# Mutating a minibinder against Thermanaerothrix chorismate mutase

Target, chorismate mutase from Thermanaerothrix (possibly one domain): MSLIAIRGAITCDENSTAAILDATRQLMSALIDKNHLDPNHVISIIFSATPDLNAAYPAQAVRQMGWSQVPMLCLQEMYVTESLPRCLRVLIHYEATSPLSPCHVYLGDAQSLRPDWAHMNK

Starting binder: DDDADAEAIFEELFIIIPFLSSEKKEELLRILEKMADSGVMPSDMSDEVEAAFAEVFGDDELSRKEFVAMLRKLSLEELKEFVREFRRRLEQ

Modelled complex:
């Protein structure tokens, strides 16, 4: 058994309930698929949203998709000038049955947050 | 343009599937394979087929309703293509 942390981010087209929940579903679906996540082994999910996204809790999308037993927390992301707007971020703590390299997921304009891409933008 | 519509539908369907357990994904594939083999248009699926989806999704009525609604938009040939892609992803 090993404890791993998995990260992801996605940008949202607008500050509306539908857009936030849709973006969250897309991001979580990709994270689940690429990492073969079993909800019974998810320890916690922590979401953050930039201040310009305040119409819904991202965790609501995850519960609506049937993952109601997973502990989740939604935070406001720290404001930084000129940072990526309308961005949802997630951190997942997961108990893997074997040592695994996590597959982090960056969608939309959040692709600029990938370690490789962020380095290249310097 | 009809290919673009099918691609969007496939993308929406594949957002829902990863939330299902491995057992439920396999059951879902079996239902879809039977539908594709039957020759019945997805828009004309029977109450029995809809009941089978209810067993797959259990208490998750929102995901079931969304999945079925999107599925009904597919032609029979598009359903067959979706089944092939779903099987491919499960086998990885």

All structures and outcomes here are computed predictions, not measurements.

## P18Y/F19I

The starting binder is our first template. In its helix 1, P18 rests against target S29, I32 and D33, while F19 contacts target M28, S29, I32, M65 and W67, with a backbone hydrogen bond to W67. For this candidate, binding is predicted to deteriorate. No reliable pose emerges, but tyrosine may crowd the site, and isoleucine covers less surface than phenylalanine.

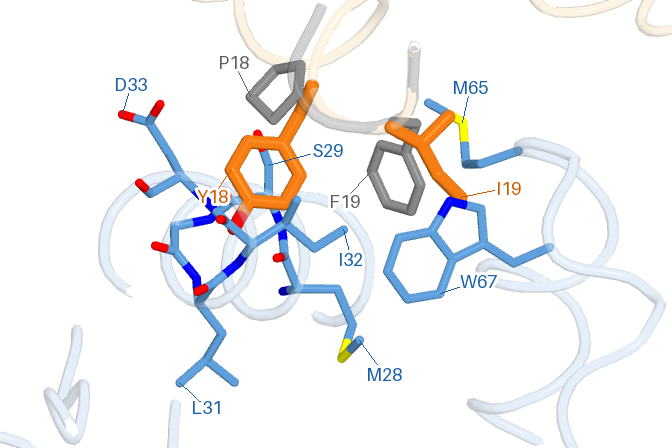
P18Y/F19I overlaid on the template pose near target S29, I32 and W67, with old side chains gray, new ones orange and target residues blue. Only one of the repeated predictions is pictured each time, with dashes for its possible hydrogen bonds; the text counts only contacts that most of the models share.

## S63N

S63, in binder helix 4, only grazes target Q64 and M65. Bottom line on S63N: poorer predicted binding. The pose is uncertain; asparagine's low helix propensity may be involved.

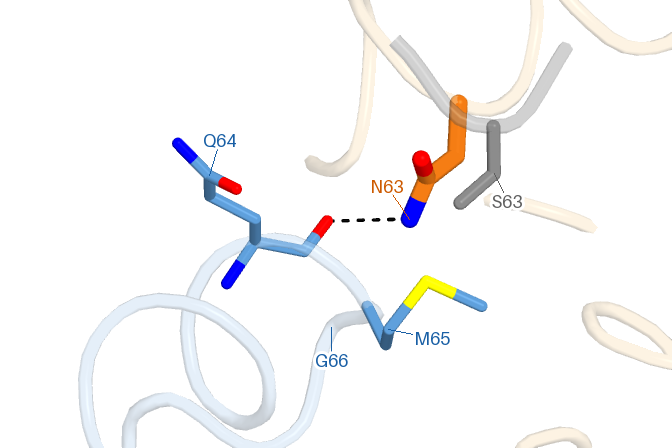
S63N beside target Q64, M65 and G66.

## F19L/L62I

Binder F19 covers the target's hydrophobic patch of M28, I32, M65 and W67, and binder L62 leans on target Q64 from helix 4. Relative to the template, F19L/L62I is predicted to disfavor complex formation. The new contacts are unresolved. Leucine may be a poor substitute for a flat ring, though L62I could also contribute.

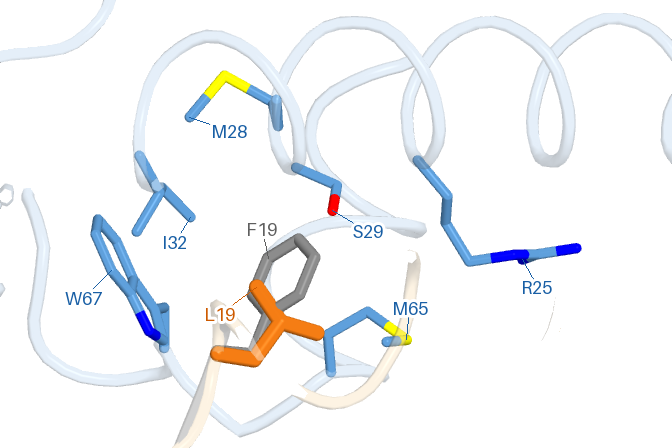
F19L overlaid on the template pose among target M28, I32, M65 and W67.

## I15T/I16S

In binder helix 1, I15 lies against target R25 and makes a backbone hydrogen bond to target S29, while I16 touches target M65. When I15T/I16S enters the template, modelled binding declines. The binder has no dependable placement, plausibly because small polar side chains give up hydrophobic packing.

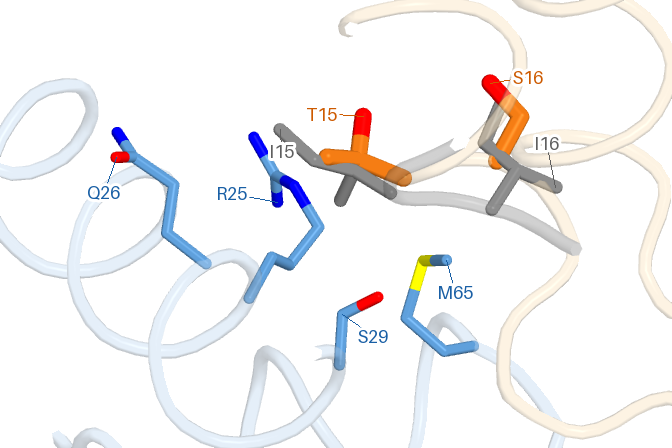
I15T/I16S overlaid on the template pose near target R25, S29 and M65.

## I16T/F19Y

Binder I16 and F19 both contact target M65, and each mutation introduces a hydroxyl. Per the model, I16T/F19Y probably lowers affinity. No clear pose results. Burying a hydroxyl without a partner is costly, which could apply at either position.

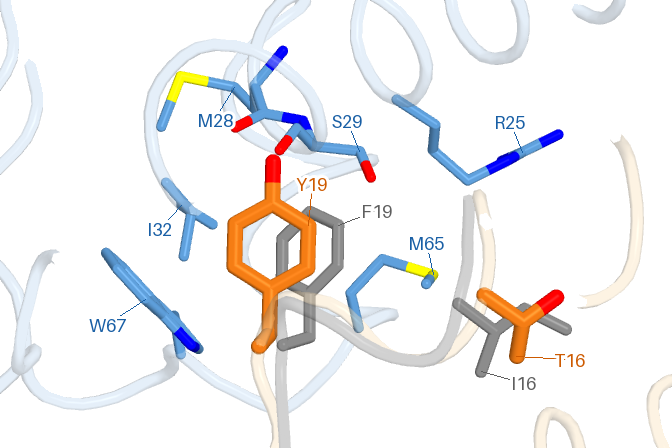
I16T/F19Y overlaid on the template pose near target M28, I32, M65 and W67.

## L62F/S63M

This candidate enlarges binder L62, which contacts target Q64, and S63, which skims target Q64 and M65. For the L62F/S63M variant, predicted binding improves. F62 reaches target R25 as well as Q64, and M63 settles against target M65. More buried nonpolar surface is the likely reason, though neither mutation is isolated. Both join the template.

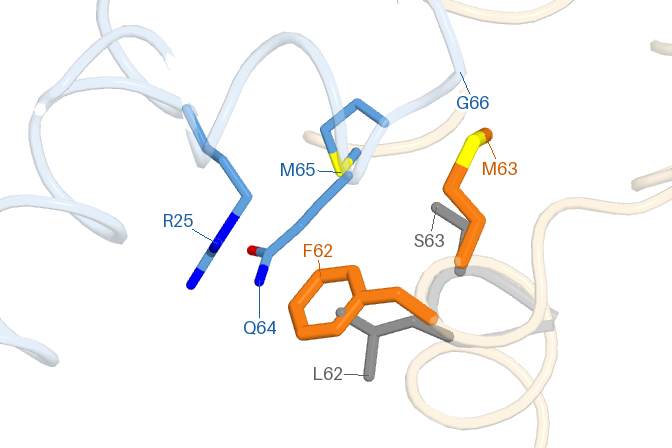
L62F/S63M with target R25, Q64 and M65.

## S22P/E91A

Neither S22 in binder helix 2 nor E91 in helix 5 steadily contacts the target. Bottom line on S22P/E91A: much poorer predicted binding. There is no trustworthy pose, and contacts don't explain the loss. Proline might distort the backbone just beyond binder F19.

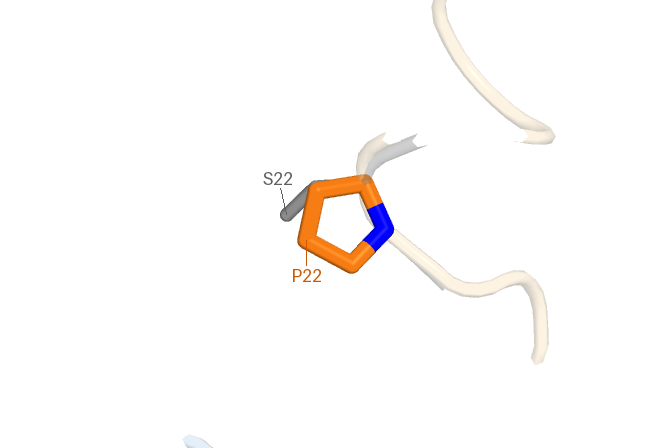
S22P overlaid on the template pose, with no target residue close enough to draw.

## I15A/D60N

Binder I15 now sits against target R25 and S29, and binder loop residue D60 hydrogen bonds to the backbone of target G66. Relative to the template, I15A/D60N seems to leave modelled complex formation about the same. A15 only brushes target R25, S29 and M65, while N60 bonds to the backbone of target Q64. The mutations could both be neutral or could cancel out. The template stays as it is.

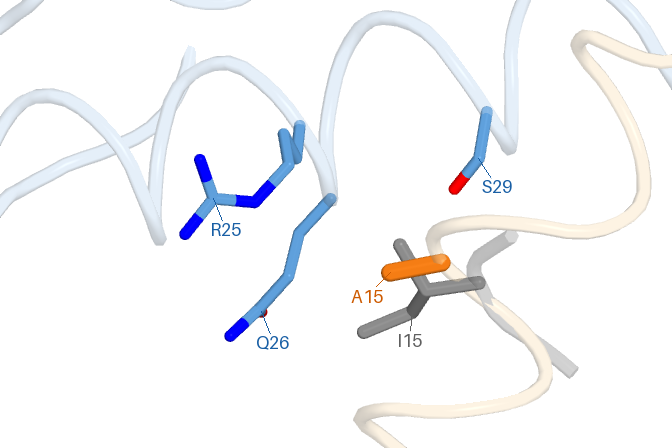
I15A near target R25, Q26 and S29.

## F14L

F14, in binder helix 1, makes only glancing contact with target S29. When F14L is introduced, predicted binding declines sharply. The pose becomes uncertain, which so slight a contact hardly explains. Perhaps the ring supports the binder's own fold.

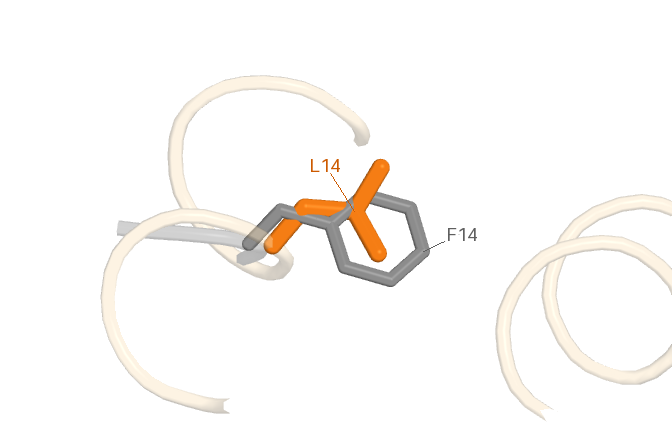
F14L overlaid on the template pose, with no target residue within drawing range.

## P18Y/F19Y

Binder P18 meets target I32 and D33, next to F19 on the hydrophobic patch. Per the model, P18Y/F19Y probably lowers affinity a great deal. No convincing complex forms. Bulk at 18 or a buried hydroxyl at 19 could be responsible, but neither mutation has appeared alone.

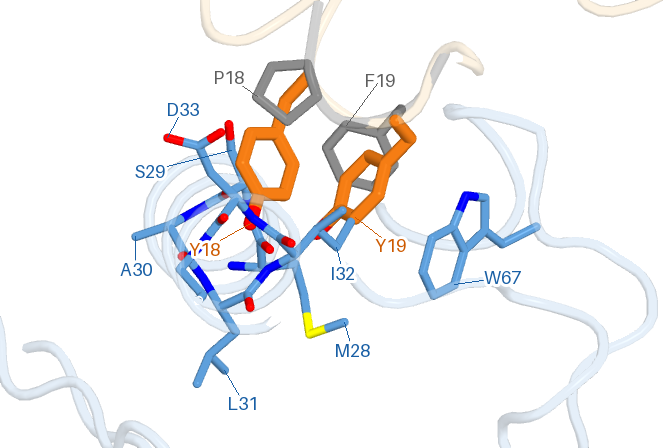
P18Y/F19Y overlaid on the template pose near target M28, I32, D33 and W67.

## F62L/M63F

Binder F62, against target R25 and Q64, reverts to leucine, while M63, against target M65, becomes aromatic. For this candidate, binding is expected to deteriorate. Its placement is unreliable, but the result suggests that a ring at 63 cannot replace the combination of a ring at 62 and a flexible methionine.

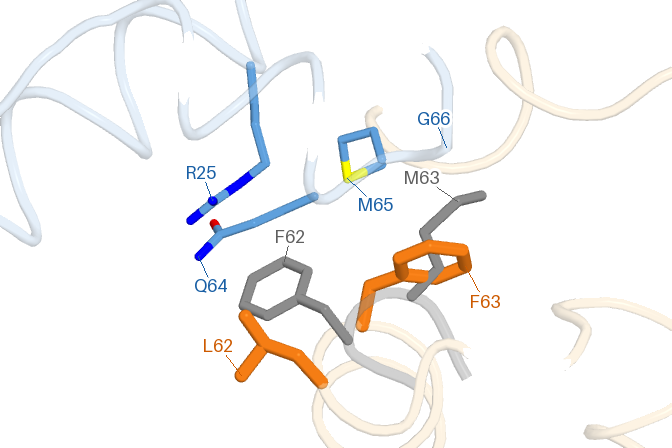
F62L/M63F beside target R25, Q64 and M65.

## I15E/P18K

Charges replace binder I15, which touches target R25 and S29, and P18, which touches target I32 and D33. Bottom line on I15E/P18K: far poorer computed binding. Salt bridges to R25 and D33 look possible on paper, but no credible pose supports them. Lost packing and the cost of desolvating charges may outweigh any attraction.

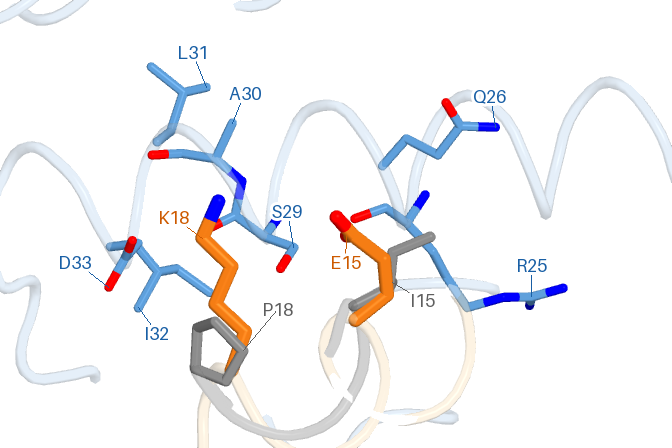
I15E/P18K overlaid on the template pose near target R25, S29, I32 and D33.

## D60N

Binder D60, bonded to the backbone of target G66, now changes alone. Relative to the template, D60N is predicted to strongly favor complex formation. N60 bonds to the backbone of target Q64 instead, and binder F14 regains a backbone hydrogen bond to target S29. Unlike a charged aspartate, asparagine's side chain can donate to a carbonyl, which may suit this spot. In hindsight, I15A probably cancels this gain in the earlier pair. D60N joins the template.

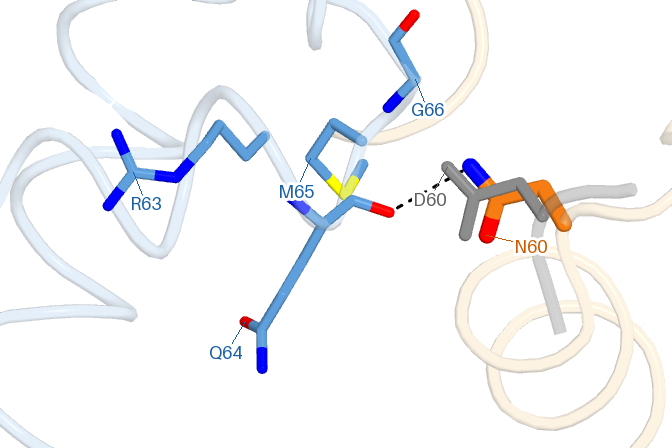
D60N with target Q64, M65 and G66.

## I16M/M63R

Binder I16 and M63 press on target M65 from different helices. When I16M/M63R goes into the template, modelled binding falls steeply. The new contacts cannot be assigned. A charge beside the nonpolar M65 is a plausible cause, though the altered shape at 16 may also matter.

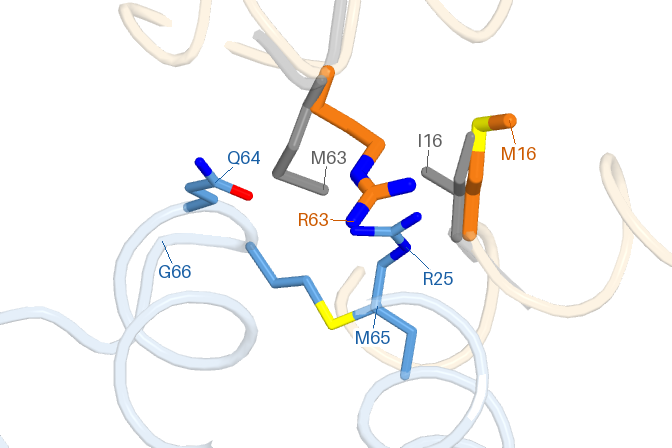
I16M/M63R near target R25, Q64 and M65.

## M63Q

Here binder M63, lying on target M65, gives way to a polar residue of similar length. Per the model, M63Q probably lowers affinity substantially. Q63 still contacts M65, so reach alone seems insufficient: the position apparently needs methionine's hydrophobic character.

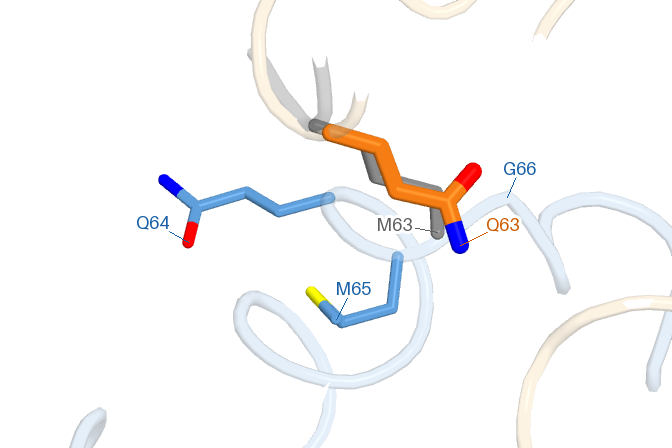
M63Q beside target Q64, M65 and G66.

## D5E/S22I

Binder D5 in helix 1 and S22 in helix 2 have no lasting target contacts. For the D5E/S22I variant, predicted binding persists roughly unchanged. Neither new residue engages the target, and binder E12 comes near the like-charged target D22 without an evident net penalty. Serine seems dispensable at 22, but neither mutation is kept.

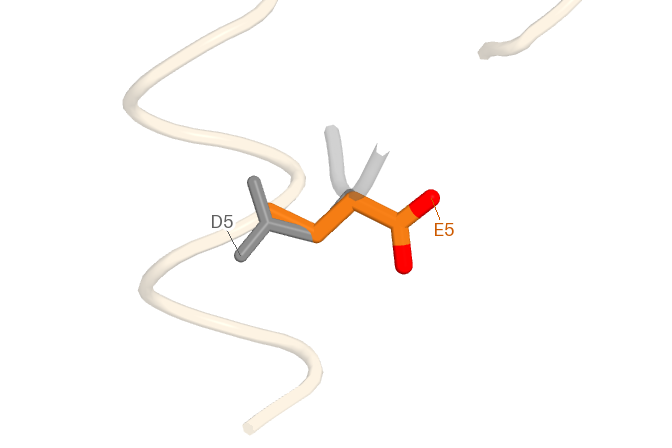
D5E, with no target residue near enough to show.

## P18A/E50L

Binder P18 contacts target I32 and D33, while E50 in binder helix 3 has no steady partner on the target. Bottom line on P18A/E50L: improved predicted binding. A18 nestles against target S29 and L50 stays off the interface, while binder F14 and I15 lose their backbone hydrogen bonds to S29. Alanine may let helix 1 seat better, or L50 may act through the fold; the contacts don't settle it. Both mutations are kept.

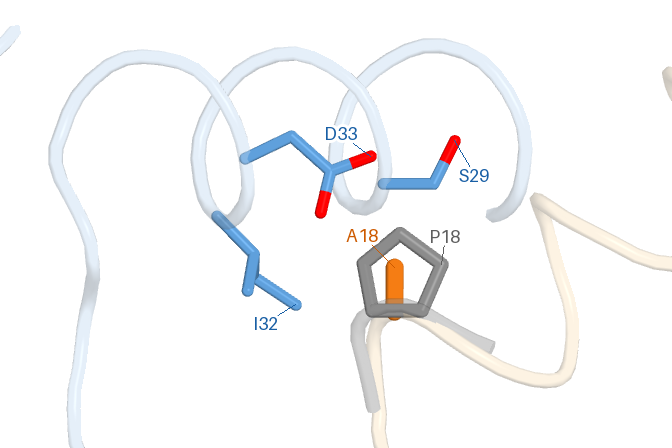
P18A with target S29, I32 and D33.

## The resulting design: P18A/E50L/D60N/F62/M63 from L62F/S63M

The best design overall is: DDDADAEAIFEELFIIIAFLSSEKKEELLRILEKMADSGVMPSDMSDEVLAAFAEVFGDNEFMRKEFVAMLRKLSLEELKEFVREFRRRLEQ

Its predicted binding is far better than the starting binder's, and its interface is modelled with confidence.

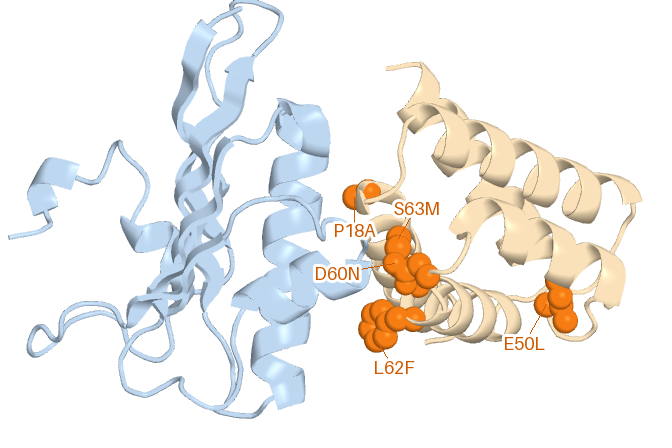
The final complex, with the target pale blue, the binder pale orange and the side chains changed by P18A/E50L/D60N/L62F/S63M as orange spheres.

## What this target wants

The predictions favor a hydrophobic cluster around target M65, built from binder I16, F19, F62 and M63. F19 also covers target M28, S29, I32 and W67, F62 reaches target R25 and Q64, and binder I15 lies along target R25, Q26 and S29. The clearest evidence supports flexible, nonpolar methionine at 63, a neutral amide at 60 bonding to the target backbone, and keeping F14. Support for isoleucines at 15 and 16, a small residue at 18, and phenyl rings at 19 and 62 comes from paired mutations, so it is less direct.

The predictions argue against polar or charged replacements in the hydrophobic cluster, trimming binder I15, bulky residues at binder position 18, and possibly proline at 22.